# Nanobody edits against a RelE toxin

The target is the addiction module toxin RelE from an unclassified Elusimicrobiota bacterium, possibly one domain of it: MPAQLKYEDILIHAGHYFAAEWYFTAEGRVPAFDYYSVLSELDQDRFDDLIRYFCDAKPGTLMPKTFYRIEDPVHKIYALKPRDERFFTFTTLDAKIIVTNAYHKHSQQMTKADMECLETAARCKRDYLRRAKDGTYYEKR

The starting binder is a nanobody, numbered sequentially along its chain rather than by an antibody scheme: DVQLQASGGGSVQAGGSLRLSCVASQNISNFRRVGWYRQVPGSQRERVALIYINLINYAGSVEGRFTISRDNAKNSIYLQMNNLKPEDSAVYYCRAYDGGAYWGQGTQVTVSS

In silico complex, binder last:
Amino acid sequence: MPAQLKYEDILIHAGHYFAAEWYFTAEGRVPAFDYYSVLSELDQDRFDDLIRYFCDAKPGTLMPKTFYRIEDPVHKIYALKPRDERFFTFTTLDAKIIVTNAYHKHSQQMTKADMECLETAARCKRDYLRRAKDGTYYEKR
Amino acid sequence: DVQLQASGGGSVQAGGSLRLSCVASQNISNFRRVGWYRQVPGSQRERVALIYINLINYAGSVEGRFTISRDNAKNSIYLQMNNLKPEDSAVYYCRAYDGGAYWGQGTQVTVSS
Repeated sequence: MPAQLKYEDILIHAGHYFAAEWYFTAEGRVPAFDYYSVLSELDQDRFDDLIRYFCDAKPGTLMPKTFYRIEDPVHKIYALKPRDERFFTFTTLDAKIIVTNAYHKHSQQMTKADMECLETAARCKRDYLRRAKDGTYYEKR
Repeated sequence: DVQLQASGGGSVQAGGSLRLSCVASQNISNFRRVGWYRQVPGSQRERVALIYINLINYAGSVEGRFTISRDNAKNSIYLQMNNLKPEDSAVYYCRAYDGGAYWGQGTQVTVSS
């Protein structure tokens, strides 16, 4: 982990079935938190509620598509959907949901910029998986 | 059921400092998000600073001048405001959230030039 980050800084919620974490870059940036931090308190509250709902729901529970939907079936990127905000996520085999980045949905159609955000989520997932496998993502034990 | 009491406001000259305090009526150590907001009459309330667990974010207009902190042993949230400017004059509100939102009553900060 970068020197300015500790695990407690990136942990969003340790739920009954899943733990939710902010993804962070090798440089110590936290893109989804940076986005979250400028949202209205209403949208922040809704994000927090969706995270809690996801992490505390029994695995296999169907979540309404209005709250949680697949966005990239190839890379298995899902979005948590607090109102008009889209937070990209992926799950791990050790029961984590990793929140990579986000965008504001202005219309029913994804713009080129929106699709770039989805491509960014896929890159963040690849970086996470590589660094987690190499033992360079989390603190050494 | 959680009540928040904000205090520490007052009048200061530009360049001065104030420390705002917000005391909760019960343990807030497990609250995920705490923050300070401010409002000028006729305007929307704006975020000044927030703590999300241990990550901190400031509004750009106060970054480098204000410091948010929490003391879980005292059930308190603080805002140290340094190098105050007239545009910082507002009613300041503390807020805590963990499945429900709780607001303090507000404390007036007035900065004269």

The target site combines acidic residues (E8, D9, E41, D45, D48, D49), a hydrophobic and aromatic patch (I12, W22, F33, Y36), polar S37 and Q44, and basic R52. Structures and binding changes alike come from a computer model, not from measurement. The starting binder is the current lead until a mutant outperforms it.

## Position 33 and the acidic helix

The first edit is R to H at position 33, in CDR1. The arginine forms salt bridges with target D45 and D48 and packs against and hydrogen-bonds to Y36 and Q44. In this binder, the edit reduces predicted binding. The model cannot place the mutant reliably, perhaps because histidine is shorter and mostly uncharged.

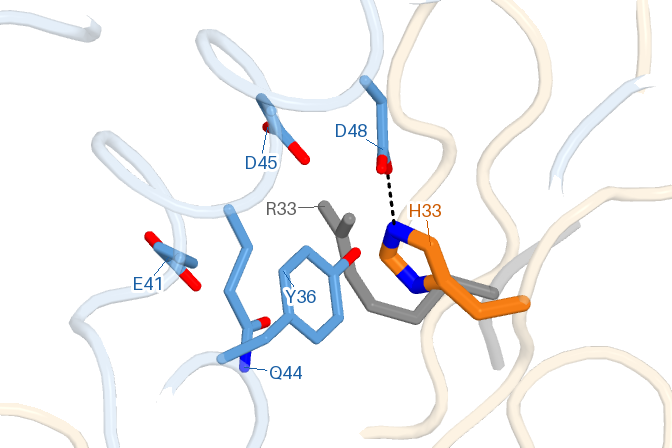
R to H at position 33 near target Y36, Q44, D45 and D48, with the old side chain gray, the new one orange and target residues blue. Dashes in these pictures mark polar contacts in a single prediction; the text goes by what most predictions agree on, which may be fewer bonds.

The next mutant combines R to G at position 33 with R to F at position 95, where the CDR3 arginine pairs with target D45 and packs against E41. It is predicted to bind less avidly than the current lead. Its placement is uncertain, and losing both positive charges beside D45 is a plausible cause.

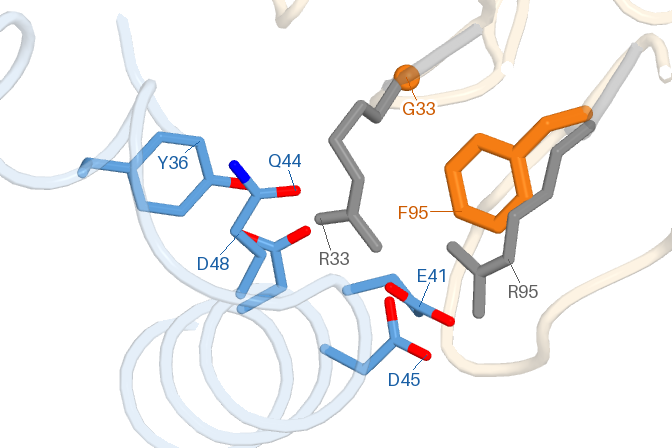
R to G at position 33 and R to F at position 95, overlaid on the earlier pose near target E41, D45 and D48.

R to W at position 33 comes with L to M at position 55, whose leucine touches target D9 and F33. The pair is predicted to be detrimental to binding. No dependable complex emerges; tryptophan offers bulk but no charge, though methionine may also contribute.

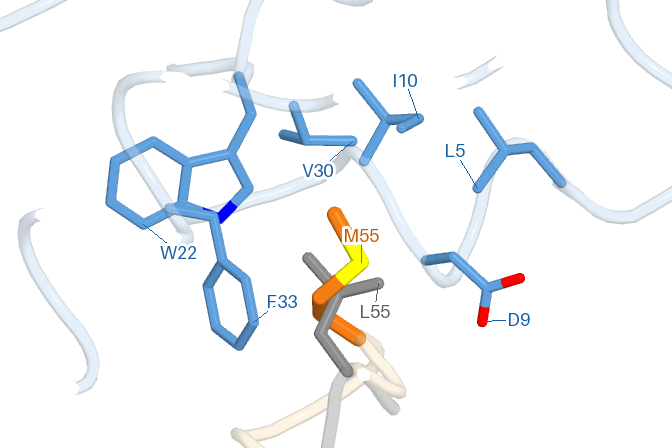
L to M at position 55 near target D9, W22 and F33.

## CDR2 and its neighbors across the aromatic patch

Y to E at position 52, I to K at position 53 and D to F at position 98 come together. The tyrosine lies against target I12, W22, F33 and Y36 and hydrogen-bonds to D48, the isoleucine touches I12, and the aspartate pairs with target R52. These edits reduce predicted binding. The binding mode is unresolved, but charges probably suit the hydrophobic patch poorly.

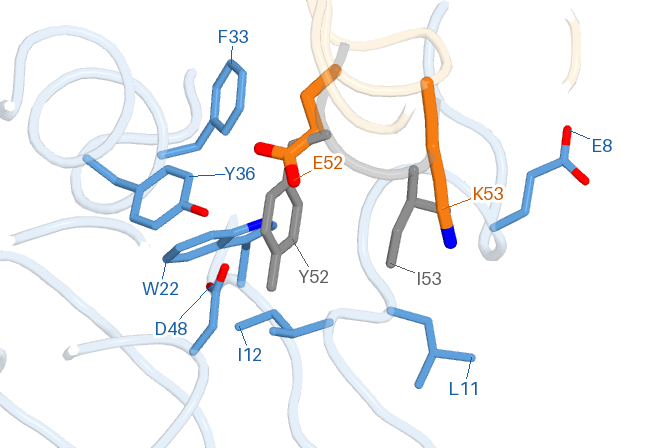
Y to E at position 52 and I to K at position 53 near target I12, W22, F33 and Y36.

Next are L to G at position 50, I to V at position 53 and Y to F at position 97. The leucine touches target S37, the isoleucine I12, and the tyrosine D45, with a hydrogen bond to D49. This mutant is expected to bind about as well as the current lead and is not kept. Binder G50 makes no lasting contact, V53 touches target E8, and F97 packs against D45 and D48. New hydrogen bonds from binder R47 may offset those lost at positions 52, 57 and 97.

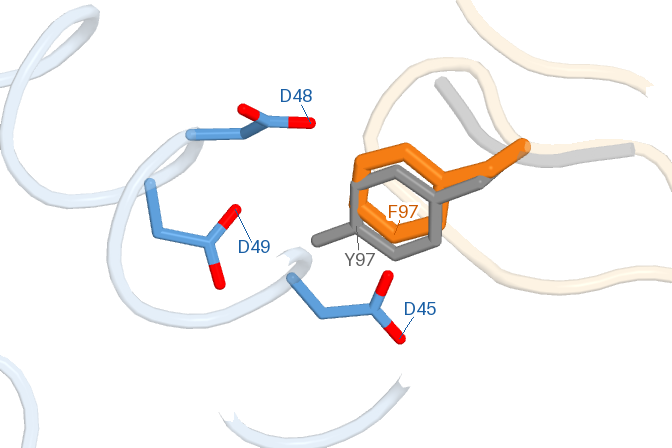
Y to F at position 97 near target D45, D48 and D49.

Y to K at position 52 replaces the ring on the aromatic patch, while N to I at position 57 replaces a residue that touches target F33 and hydrogen-bonds to S37. Together they are predicted to harm binding. The model finds no convincing arrangement, possibly because both ring packing and the S37 bond are sacrificed.

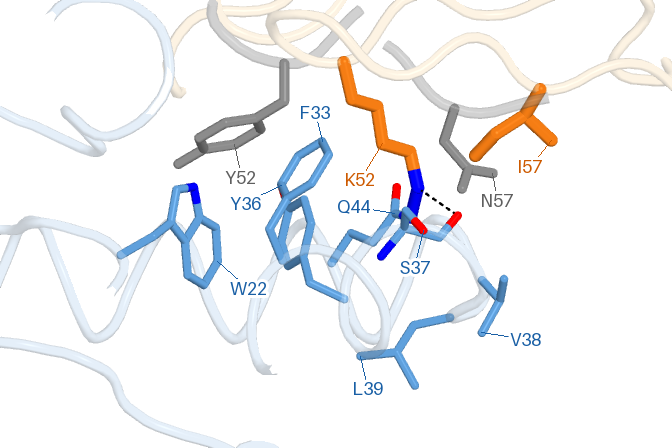
Y to K at position 52 and N to I at position 57 near target F33, Y36 and S37.

R to Y at position 33 and R to F at position 95 replace the partners of target D45, and I to D at position 53 replaces a contact with I12. The combination lowers predicted binding. Its geometry is uncertain, but a more negative binder plausibly suits this acidic site less well.

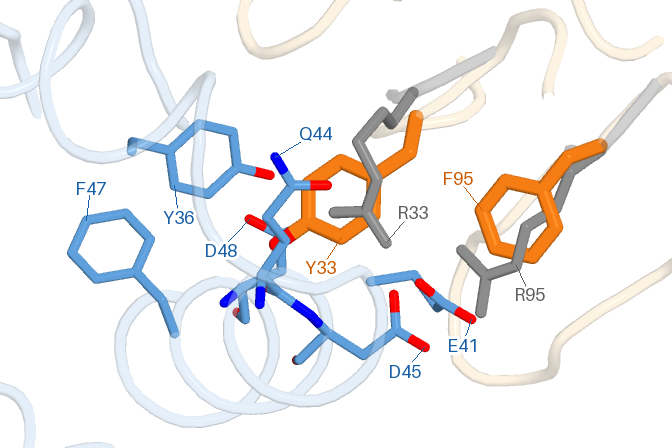
R to Y at position 33 and R to F at position 95, overlaid on the earlier pose near target E41, D45 and D48.

Another mutant carries L to D at position 50, I to V at position 53 and N to R at position 54, where the old residues touch target S37, I12 and D9, respectively. It is predicted to bind more avidly than the current lead, and all three edits carry forward. Binder D50 makes no persistent contact, V53 touches target E8, and R54 forms salt bridges with E8 and D9 despite nearby K6. That charge pairing may explain the gain, although it is not tested alone.

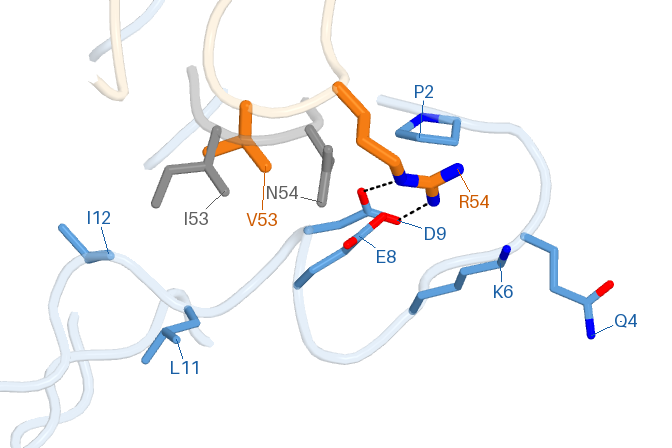
N to R at position 54 and I to V at position 53 near target K6, E8, D9 and I12.

Y to L at position 52 and V to L at position 53 alter residues now touching target F33 and Y36, and E8, respectively. They are predicted to be strongly detrimental. No reliable complex is found, suggesting that hydrophobicity alone cannot replace the ring, or that leucine fits position 53 poorly.

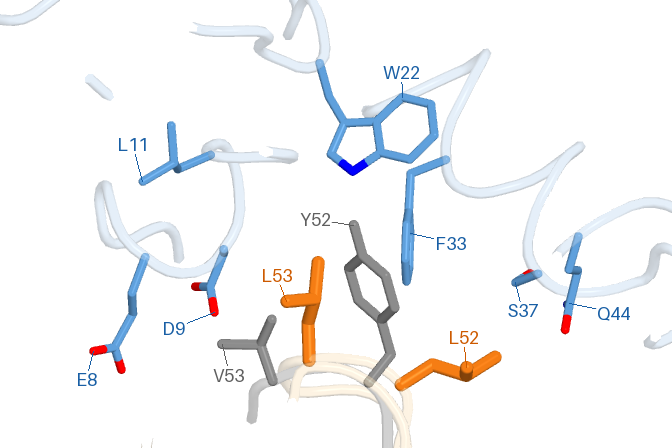
Y to L at position 52 and V to L at position 53 near target E8, W22 and F33.

R to W at position 54, R to K at position 95 and D to E at position 98 change the salt-bridge partners of target E8 and D9, D45, and R52, respectively. Predicted binding falls sharply, and the mutant has no settled placement. The charge lost at position 54 is one suspect, but the charge-preserving edits also alter reach and geometry.

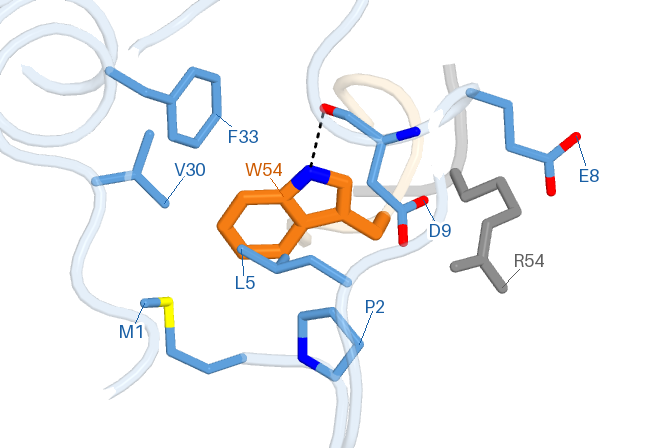
R to W at position 54 near target E8, D9 and F33.

D to L at position 50 reverts a residue with no lasting contact. It accompanies Y to H at position 52, beside target F33 and Y36, and D to N at position 98, opposite target R52. This mutant is expected to bind far more avidly and becomes the current lead. Binder L50 packs against target F33, H52 touches I12 and hydrogen-bonds to Y36 and D48, and N98 hydrogen-bonds to R52. A compact polar ring, restored hydrophobic packing and reduced negative charge may all help.

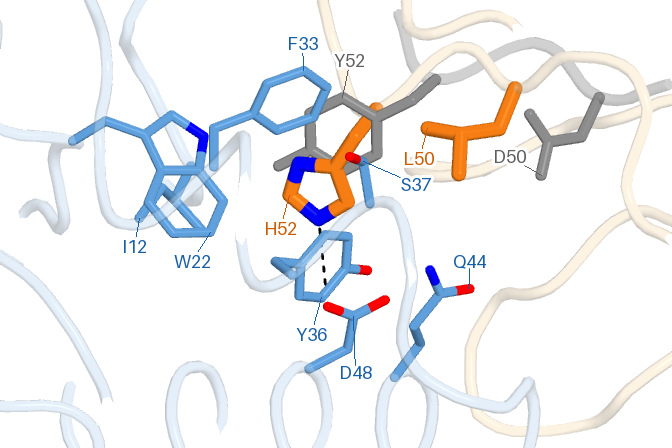
Y to H at position 52 and D to L at position 50 near target F33, Y36 and D48.

## CDR1, CDR3 and the charged flanks

R to T at position 33 and R to Y at position 95 replace the arginines facing target D45. The edits are predicted to be highly detrimental. The model cannot position the mutant with confidence, and hydroxyl groups are probably poor substitutes for salt bridges here.

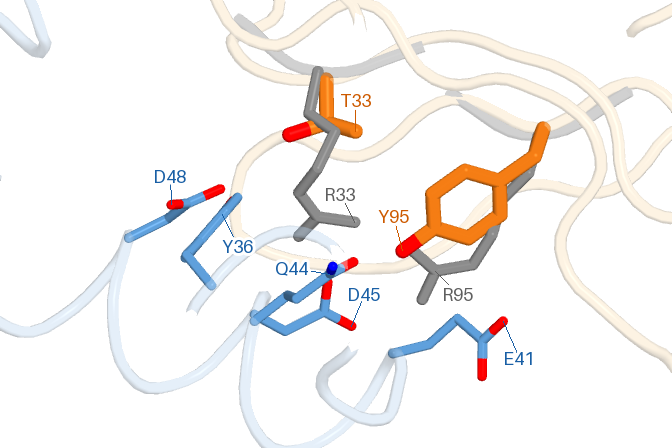
R to T at position 33 and R to Y at position 95, overlaid on the earlier pose near target E41, D45 and D48.

G to N at position 100 changes a CDR3 residue with no regular target contact. In this binder, it boosts predicted binding and is kept. The asparagine also makes no steady contact, and binder N98 loses its hydrogen bond to target R52, so the contacts do not explain the gain.

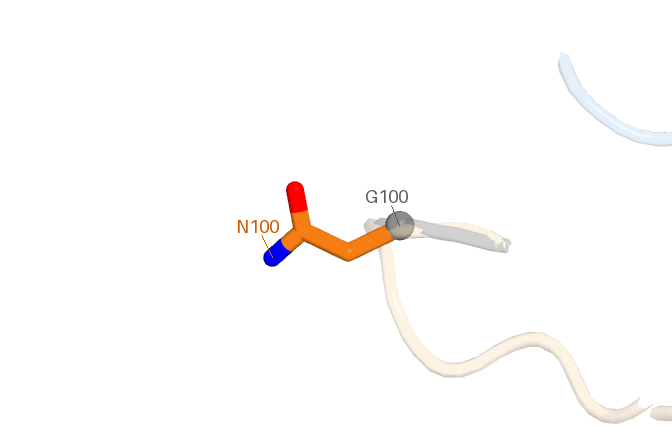
G to N at position 100, with no target residue close enough to draw.

R to Q at position 33 and R to K at position 95 alter the partners of target D45, while R to Y at position 54 alters a residue against E8 and D9. The mutant is predicted to bind far less avidly than the current lead. Its orientation is undetermined; less positive charge facing both acidic regions may be responsible.

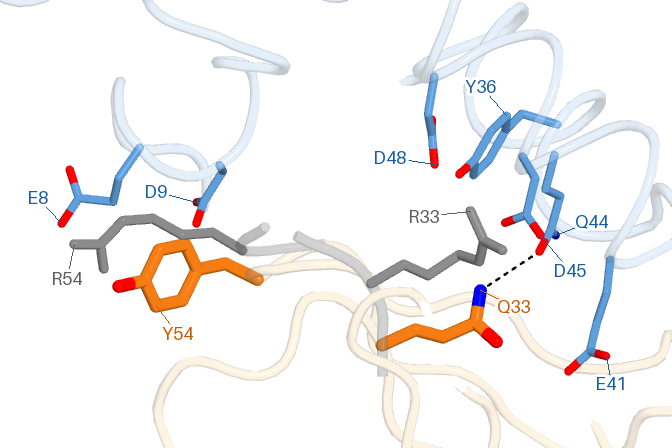
R to Q at position 33 and R to Y at position 54 near target E8, D9, D45 and D48.

Next come N to H at position 57, Y to K at position 97 and N to Y at position 98. The old residues hydrogen-bond to target S37, hydrogen-bond to D49 and graze R52, respectively. The set is predicted to be very detrimental. Binder K97 forms a salt bridge with target D49 and Y98 still only grazes R52, while H57 lacks the S37 bond and L50 leaves F33. Those losses may matter, and an added salt bridge evidently guarantees no predicted gain.

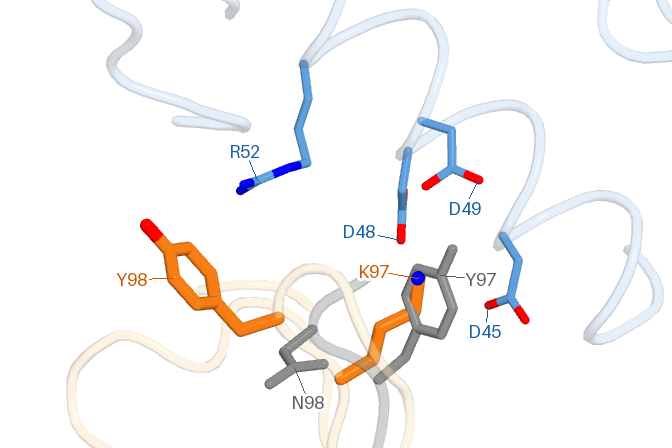
Y to K at position 97 and N to Y at position 98 near target D45, D49 and R52.

R to Y at position 33 replaces the partner of target D45 and D48. It comes with L to P at position 50 and L to H at position 55, whose leucines both touch target F33. These edits greatly reduce predicted binding, leaving no credible complex. Lost charge, poorer packing or backbone strain from proline could each contribute.

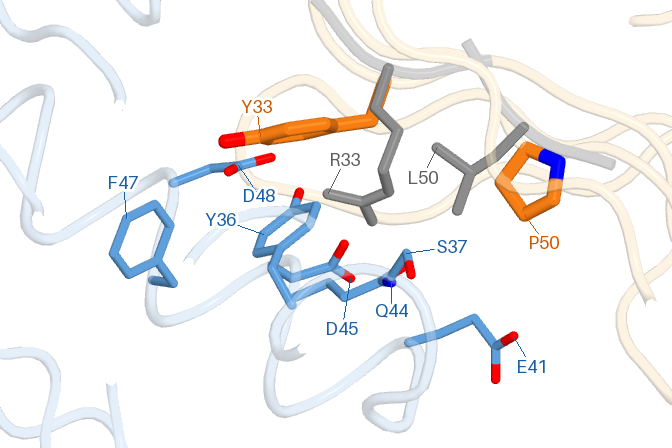
R to Y at position 33 and L to P at position 50, overlaid on the earlier pose near target Y36, S37 and D48.

R to E at position 32 changes an arginine close to the like-charged target R52, and N to S at position 57 shortens the side chain that contacts F33 and S37. This mutant is expected to bind more avidly and becomes the current lead. Binder E32 forms a salt bridge with target R52, despite lying against acidic D48, and S57 keeps the S37 hydrogen bond and F33 contact. Relieved repulsion is a plausible reason, though neither edit is isolated.

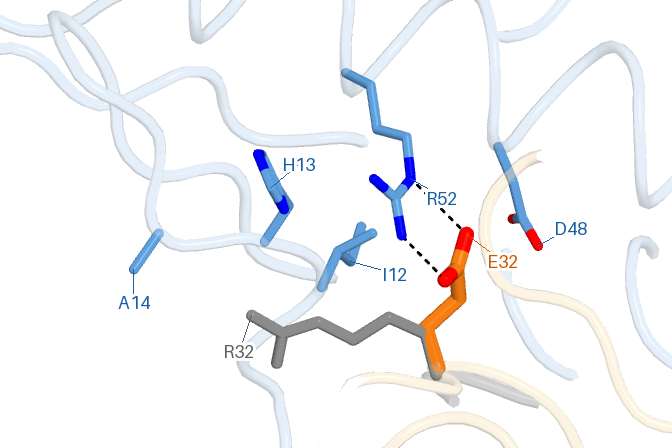
R to E at position 32 near target H13, D48 and R52.

## The whole interface

The best design has a confidently modeled interface and is predicted to bind far better than the start. Its new residues are E32, H52, V53, R54, S57, N98 and N100: DVQLQASGGGSVQAGGSLRLSCVASQNISNFERVGWYRQVPGSQRERVALIHVRLISYAGSVEGRFTISRDNAKNSIYLQMNNLKPEDSAVYYCRAYNGNAYWGQGTQVTVSS

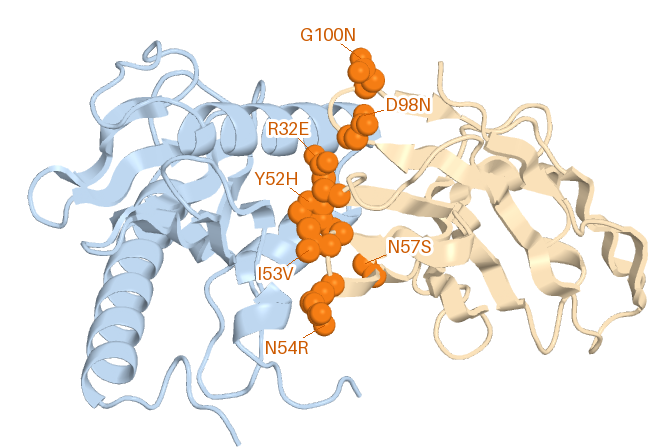
The final complex, with the target pale blue, the binder pale orange and side chains that differ from the start as orange spheres.

The predictions favor arginines at binder positions 33 and 95, facing target D45 and its neighbors D48 and E41. Every mutant replacing either fares worse, although only position 33 is tested alone. They also favor R54 beside target E8 and D9, and acidic E32 opposite target R52, so charge should match the local partner.

Across the aromatic patch, the favored arrangement is a hydrogen-bonding ring at binder position 52, leucines at 50 and 55 against target F33, valine at 53 against I12, and a small polar residue at 57 bonding to S37. In CDR3, binder Y97 reaches target D49, N98 sits by R52, and N100 helps for reasons that remain unclear.

The predictions argue against removing the central arginines, putting charged or aliphatic residues at position 52, or enlarging position 57. Most of these preferences rest on combined edits, so individual contributions remain inferences.